Researcher: The target is a Trm112 family protein from Streptomyces: MSPDDPLLQILACPLDKGPLHLVRHEEAKDGLEAPEGDRPDPSETSESLYNPRLHRRYPIVDGIPQLLPSSGEQVTEDEHEELLKRMSS

The starting design is a 91-residue minibinder: SNEDEMNAYLAHGLVGSVIAMKDPSDPKIMKAIAKFVAKKFPKKRADKIMKKVYELRNKIIAIGADSFSDKEMDKLLKIGDDIVAIAMGLS

Backbone model:
């Protein structure tokens, strides 16, 4: 999913209707150095939409955001702090 | 089948996107969804899906809240289940 994707401009968190932030997990993109067979399925972790107010992350799988409430997951405090750093760039 | 699983995946993404609209009155996402659905599904199934997608959007507008209670979300997800079933060819 592109940072400029129009859907990012019109989508909000399904729980609080607040803004979501695109965050990338660098493993998938730079993982081209490792053959696909050395890694878990990268479709689960390469990109996500993050709600910093609820500490909740929603996966993007094959370019389609999964924004059902059941699709989101809570992140740990350490993960939240790391995600805040990525968002404030 | 693989096709049914892909159709369920697409339908789950559609339902999530409708629930996640910043402004459910804005026609842009509904037009984008309609184009996407018409591209991915045969016309008769696409029409059934879009009827339910509009039902879902209208329910969200009727609730009018900044956020959804568990009870309100359950009602929205029941409409979502119908969308998934239609996309899979189950209704």
């Amino acid at each position: 999913m592109s940072p400029d994707d129009p859907l990012l401009q019109i989508l909000a968190c399904p729980l609080d209707k607040g803004p979501l932030h695109l965050v990338r997990h660098e493993e998938a993109k730079d993982g081209l150095e490792a053959p696909e067979g050395d890694r878990p399925d990268p479709s689960e972790t390469s990109e996500s939409l993050y709600n910093p107010r609820l500490h909740r992350r929603y996966p993007i799988v094959d370019g389609i955001p999964q924004l059902l409430p059941s699709s989101g997951e809570q992140v740990t405090e350490d993960e939240h702090e790391e995600l805040l750093k990525r968002m404030s760039s | 089948s693989n096709e049914d699983e892909m159709n369920a995946y697409l339908a789950h993404g559609l339902v999530g996107s409708v629930i996640a609209m910043k402004d459910p009155s804005d026609p842009k996402i509904m037009k984008a969804i309609a184009k996407f659905v018409a591209k991915k599904f045969p016309k008769k199934r696409a029409d059934k899906i879009m009827k339910k997608v509009y039902e879902l959007r209208n329910k969200i507008i009727a609730i009018g809240a900044d956020s959804f209670s568990d009870k309100e979300m359950d009602k929205l997800l029941k409409i979502g289940d119908d969308i998934v079933a239609i996309a899979m060819g189950l209704s």

Where do they meet?

Modeller: Every structure and every effect on binding described here is computed, not measured. The site is mostly loops. The target offers hydrophobic surface around Leu7, Ile10 and Pro14, and again at Val61, Ile64, Leu67, Leu68 and Pro69, with charges at Lys17 and Asp62. The binder lays helix 1 across it, and binder Ala20 and Lys22 form backbone-to-backbone hydrogen bonds with target Ala12 and Ile10, respectively.

Researcher: What does G13I+L77F do to the starting design?

Modeller: It is predicted to weaken binding, so the start remains the current lead. Binder Gly13, in helix 1, grazes target Ile64, Pro65 and Gln66, while binder Leu77, in helix 4, grazes target Leu68. The candidate has no reliable bound structure. Larger side chains may crowd the interface, but either edit could be responsible.

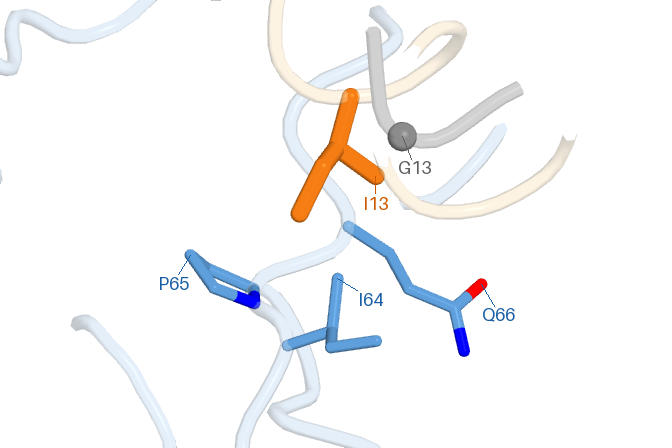
G13I near target Ile64, Pro65 and Gln66, with the old side chain gray, the new one orange and target residues blue. Only one of the repeated predictions is pictured each time, with dashes for its possible hydrogen bonds; a bond that most other predictions lack is treated as absent in the text.

Researcher: How about G13L+M21I+K22W?

Modeller: Weaker binding is predicted here too. In the loop after helix 1, binder Met21 makes a backbone hydrogen bond to target Lys17, and binder Lys22 bonds to the backbone of target Gln9 and Ile10. The candidate cannot be placed with confidence, so a disturbed loop or crowding at position 13 is only a guess.

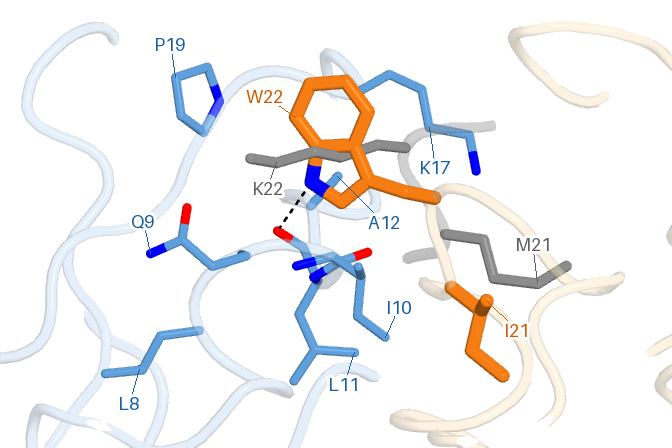
K22W and M21I beside target Gln9, Ile10, Leu11, Ala12 and Lys17.

Researcher: And Y9W+D66Y?

Modeller: Predicted binding is about the same, and neither edit is kept. Binder Tyr9, in helix 1, rests against target Val61 and Gln66, and tryptophan also reaches Asp62 and Ile64. At binder loop position 66, tyrosine leans on target Lys17, which aspartate only brushes. Touching more surface does not necessarily help.

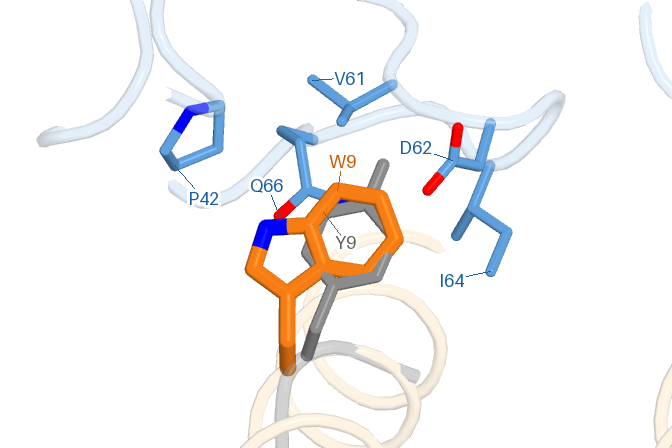
Y9W near target Val61, Asp62, Ile64 and Gln66, with the old binder laid onto the new pose.

Researcher: What happens with H12F+I19T+A20I?

Modeller: These helix 1 edits are predicted to weaken binding. In the current lead, binder His12 touches target Leu68, binder Ile19 makes a backbone hydrogen bond to target Lys17, and binder Ala20 sits against target Leu67. The new arrangement is uncertain. Isoleucine may be too large at position 20, where the backbones meet, though that edit is not isolated.

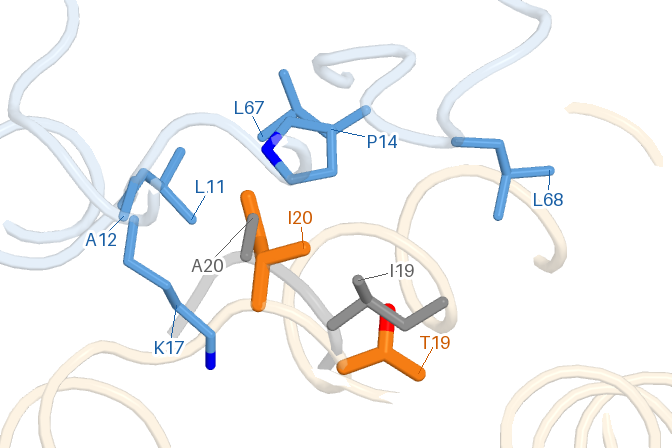
A20I and I19T near target Ala12, Pro14, Lys17 and Leu67.

Researcher: How does I29N+A32I fare?

Modeller: It is predicted to strengthen binding greatly and becomes the current lead. Both positions lie in binder helix 2. Ala32 has no steady contact, whereas Ile32 reaches target Pro6, Leu7 and Ile10. Position 29 touches target Ile10 before and after. Covering that hydrophobic patch is the likeliest explanation, although the edits come together. Elsewhere, binder Met6 gains contact with target Asp62 and binder Ala20 with target Pro14, while binder Tyr9 adds a backbone hydrogen bond to target Gln66.

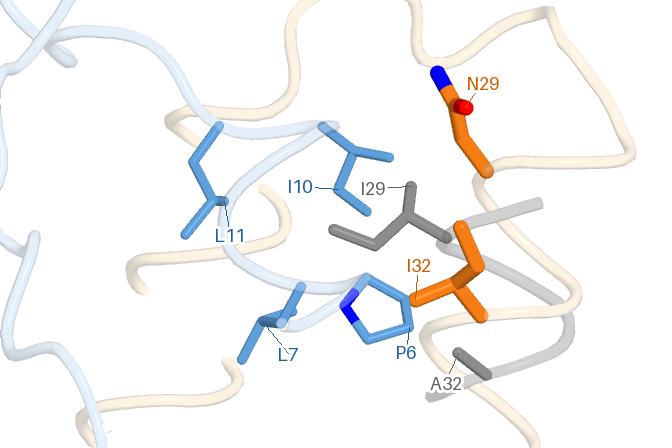
A32I and I29N beside target Pro6, Leu7, Ile10 and Leu11.

Researcher: What about Y9I?

Modeller: The prediction is stronger binding, so the edit joins the current lead. Binder Ile9 keeps the contact with target Val61 and the backbone hydrogen bond to Gln66, and adds target Ile64. Tryptophan also reaches Ile64 in the earlier candidate without a gain, so the advantage may lie in how a compact, branched side chain fits there.

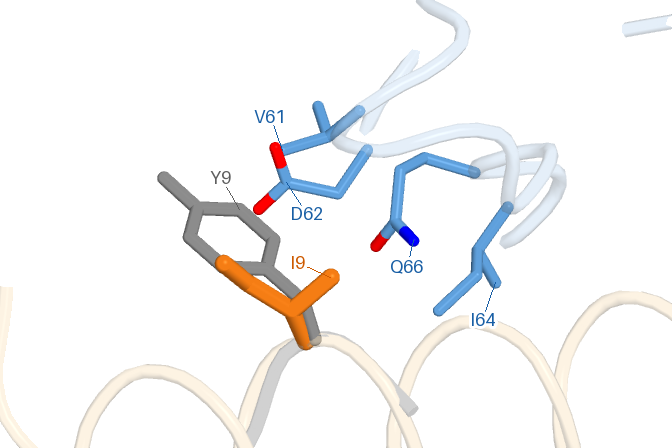
Y9I among target Val61, Asp62, Ile64 and Gln66.

Researcher: And F36M?

Modeller: Binding is predicted to stay much the same, and Phe36 stays. This binder helix 2 residue lies against target Ile64, whereas methionine only skims target Leu7. Binder Met21 and Ile33 also lose touch with target Ile10. The contacts do not explain why this costs so little.

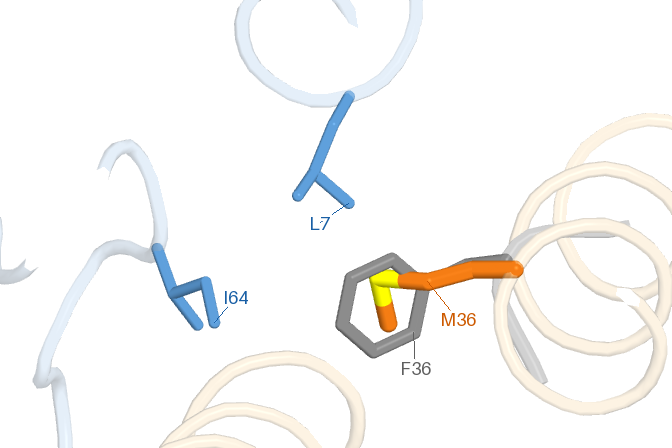
F36M with target Leu7 and Ile64.

Researcher: What does S67V do?

Modeller: It leaves predicted binding essentially unchanged, so the current lead stands. Binder Ser67, in a loop, grazes target Leu15, while valine rests against target Asp16. A nonpolar side chain probably gains little beside a carboxylate.

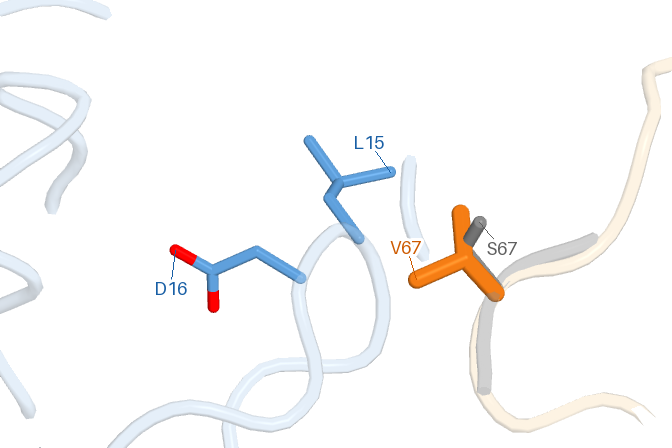
S67V beside target Leu15 and Asp16.

Researcher: And its neighbour, with D66W?

Modeller: That edit is predicted to weaken binding. Binder Asp66 hardly reaches target Lys17, while tryptophan lies against both Asp16 and Lys17. However, binder Ile9 loses target Ile64, and binder Val15 loses target Leu68. The bulky ring may make its new contacts at the expense of how helix 1 sits.

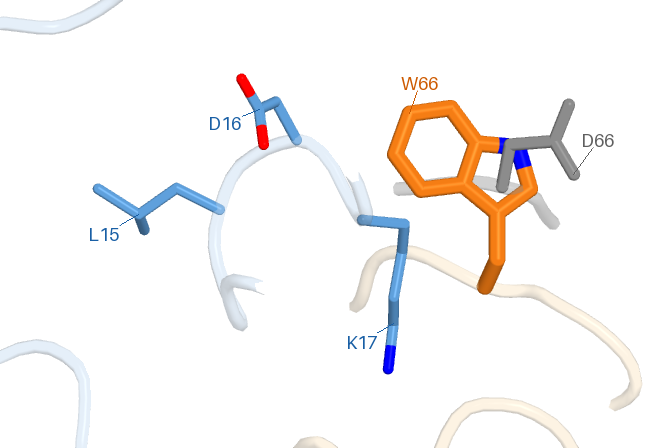
D66W near target Leu15, Asp16 and Lys17.

Researcher: How does K22L compare?

Modeller: It is predicted to weaken binding sharply. Leucine preserves this binder loop's backbone bond to target Ile10 and its packing against Ile10, Leu11 and Ala12. It cannot replace lysine's side-chain hydrogen bond to the backbone of target Gln9. Binder Ile9 also loses its contact with target Ile64 and its bond to Gln66, suggesting that the lysine helps position the wider interface.

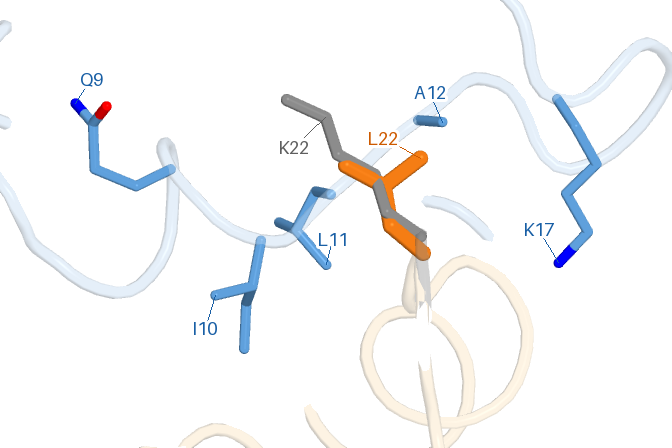
K22L beside target Gln9, Ile10, Leu11 and Ala12.

Researcher: What about N29M+S67V+M73W?

Modeller: Together they are predicted to strengthen binding, and all three enter the current lead. In binder helix 4, Met73 touches target Pro69, while Trp73 spans Pro14 and Pro69. Aromatic rings often stack well on prolines. Binder Met29 keeps the contact with target Ile10 using a more hydrophobic side chain, although binder Met21 loses its own. Binder Val67 merely brushes target Leu15 and is neutral alone, so the gain probably comes from position 29, position 73 or both.

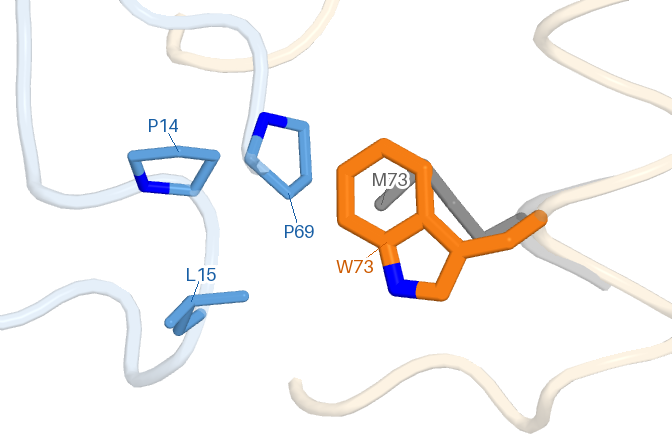
M73W with target Pro14, Leu15 and Pro69.

Researcher: What follows from H12Q+M29N?

Modeller: Binding is predicted to weaken. Binder His12 rests on target Leu68, which glutamine scarcely reaches, while binder Asn29 still touches target Ile10. Binder Ile9, Val15 and Phe36 lose target Ile64, Leu68 and Leu7, respectively. The amides may suit these nonpolar surfaces less well, but their effects cannot be separated.

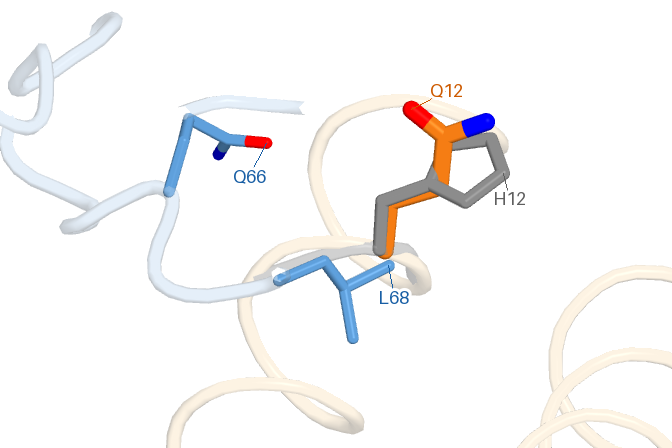
H12Q near target Gln66 and Leu68.

Researcher: And V15G+W73T?

Modeller: A large weakening is predicted. Binder Val15, in helix 1, covers target Leu68, and binder Trp73 covers target Pro14 and Pro69. Neither replacement holds a steady contact, and binder Ile9 loses target Ile64. New contacts from binder Met21 and Val67 apparently cannot make up for the lost packing. Glycine may also loosen the helix.

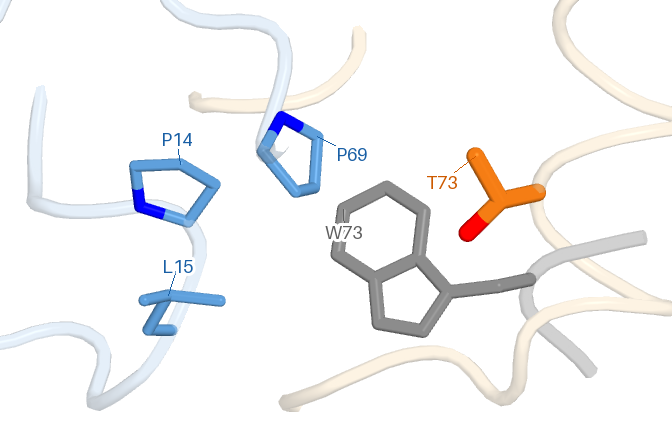
W73T with target Pro14, Leu15 and Pro69.

Researcher: How does L10R+A20L+I32L do?

Modeller: It is predicted to weaken binding greatly, leaving no trustworthy bound structure. In the current lead, binder Leu10 in helix 1 touches target Ile64, binder Ala20 fits against target Pro14 and Leu67, and binder Ile32 covers the patch around target Leu7. Added charge, added bulk or altered branching could each be responsible.

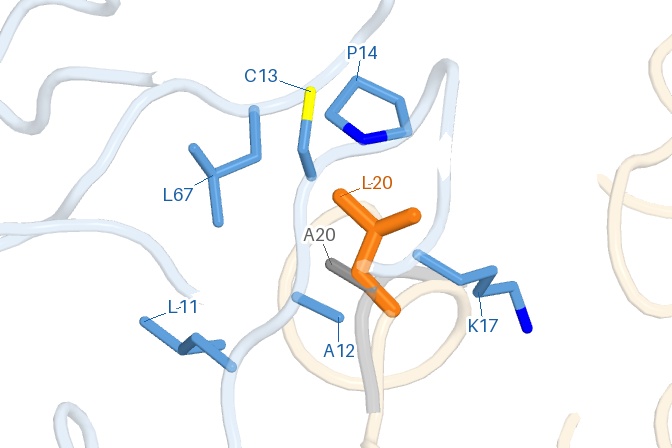
A20L among target Ala12, Pro14, Lys17 and Leu67.

Researcher: What about M6D+E72D?

Modeller: No clear change in binding is predicted, and the edits are not kept. Binder Met6, in helix 1, touches target Asp62, and aspartate puts a like charge close to it. Position 72, in binder helix 4, has no steady contact either way. The contacts do not explain why the expected repulsion is tolerated.

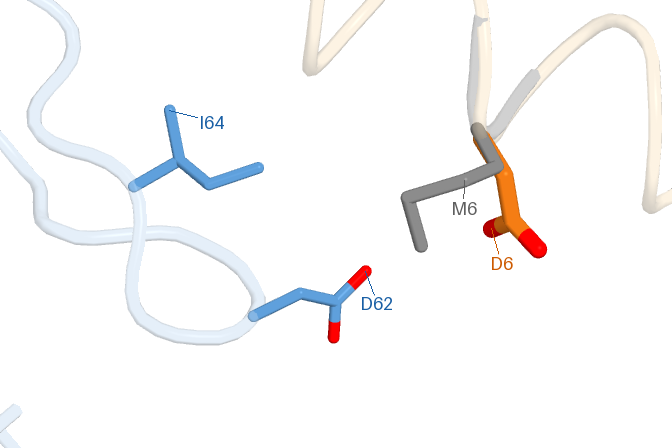
M6D near target Asp62 and Ile64.

Researcher: And L10E+I19F+A20L?

Modeller: Much weaker binding is predicted, and the candidate's placement is uncertain. Binder Glu10 brings a charge where leucine meets target Ile64. Binder positions 19 and 20 both grow where their backbones bond to target Lys17 and Ala12. Lost hydrophobic contact and crowding are both plausible causes.

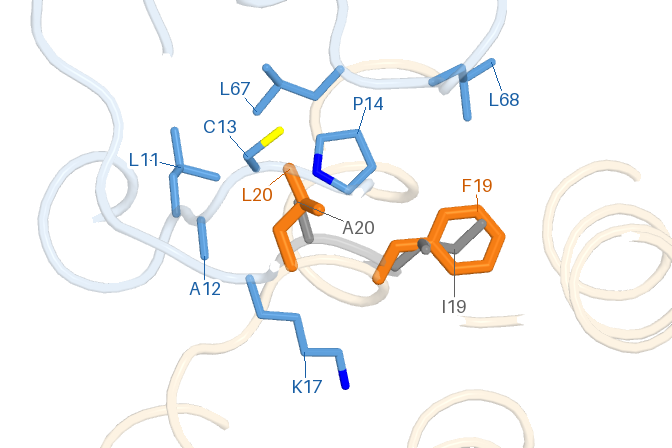
A20L and I19F near target Ala12, Pro14, Lys17, Leu67 and Leu68.

Researcher: What does K22F+M29Y+I33K give?

Modeller: This combination is predicted to weaken binding severely. Binder Lys22 and the helix 2 residues Met29 and Ile33 all touch target Ile10 in the current lead. The new contacts cannot be read reliably, but phenylalanine cannot make lysine's side-chain hydrogen bond, and Lys33 would bring a charge toward a nonpolar surface.

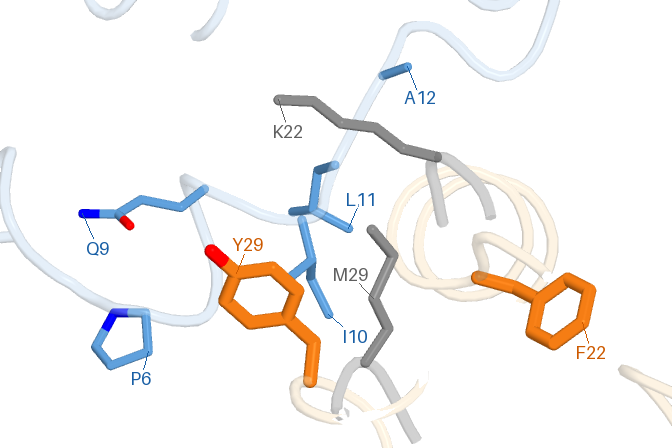
K22F and M29Y near target Pro6, Gln9 and Ile10, with the candidate laid onto the earlier design's pose.

Researcher: How about A20F+M21W?

Modeller: Binding is predicted to weaken greatly, with no dependable pose. Binder Ala20 sits close against target Ala12, Pro14 and Leu67, while binder Met21 only skims target Ile10, Leu11 and Lys17. Large rings may force the backbones apart. Every candidate that enlarges Ala20 fares worse, though each also carries other edits.

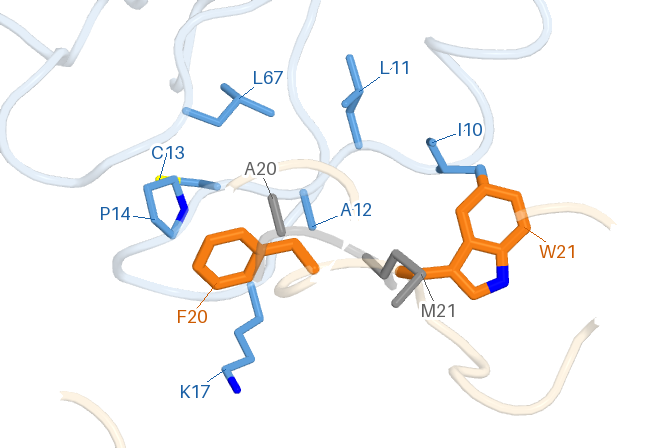
A20F and M21W near target Ile10, Ala12, Pro14, Lys17 and Leu67.

Researcher: Which design is best overall?

Modeller: The one carrying Y9I+I29M+A32I+S67V+M73W relative to the start, a set predicted to strengthen binding greatly. Its modelled interface is confident, and its sequence is: SNEDEMNAILAHGLVGSVIAMKDPSDPKMMKIIAKFVAKKFPKKRADKIMKKVYELRNKIIAIGADVFSDKEWDKLLKIGDDIVAIAMGLS

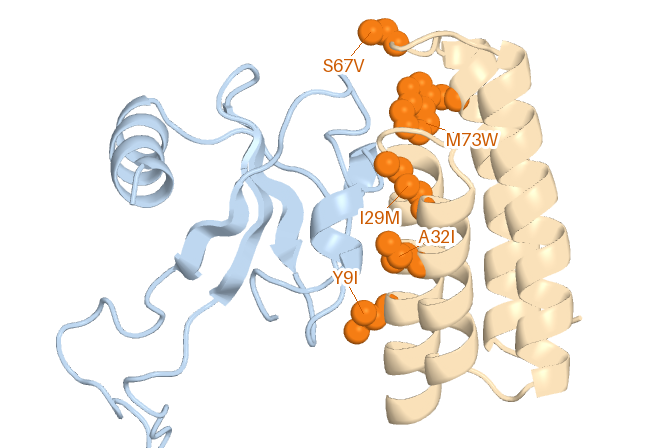
The whole final complex, with the target pale blue, the binder pale orange and side chains that differ from the start as orange spheres.

Researcher: What does this target want from a binder?

Modeller: The predictions favor close backbone pairing with hydrophobic packing on either side. At the centre, they favor small Ala20 on the binder, opposite target Ala12, and binder Lys22, whose side chain bonds to the backbone of target Gln9.

Along binder helix 1, they favor branched Ile9 against target Val61 and Ile64, with binder Leu10 alongside and binder His12 and Val15 covering target Leu68. In helix 2, nonpolar Met29, Ile32 and Ile33 together cover target Pro6, Leu7 and Ile10, while position 36 accepts phenylalanine or methionine. In helix 4, aromatic Trp73 bridges target Pro14 and Pro69. The preferences for Ile9 and Lys22 rest on single edits, while most others are inferred from combinations.

The predictions argue against enlarging binder Gly13 or Ala20, making position 22 hydrophobic, placing charges at positions 10 or 33, shrinking Val15 and Trp73 together, or putting tryptophan at position 66. They favor added bulk where it reaches hydrophobic target surface and leaves the backbone pairing and helix 1 contacts in place.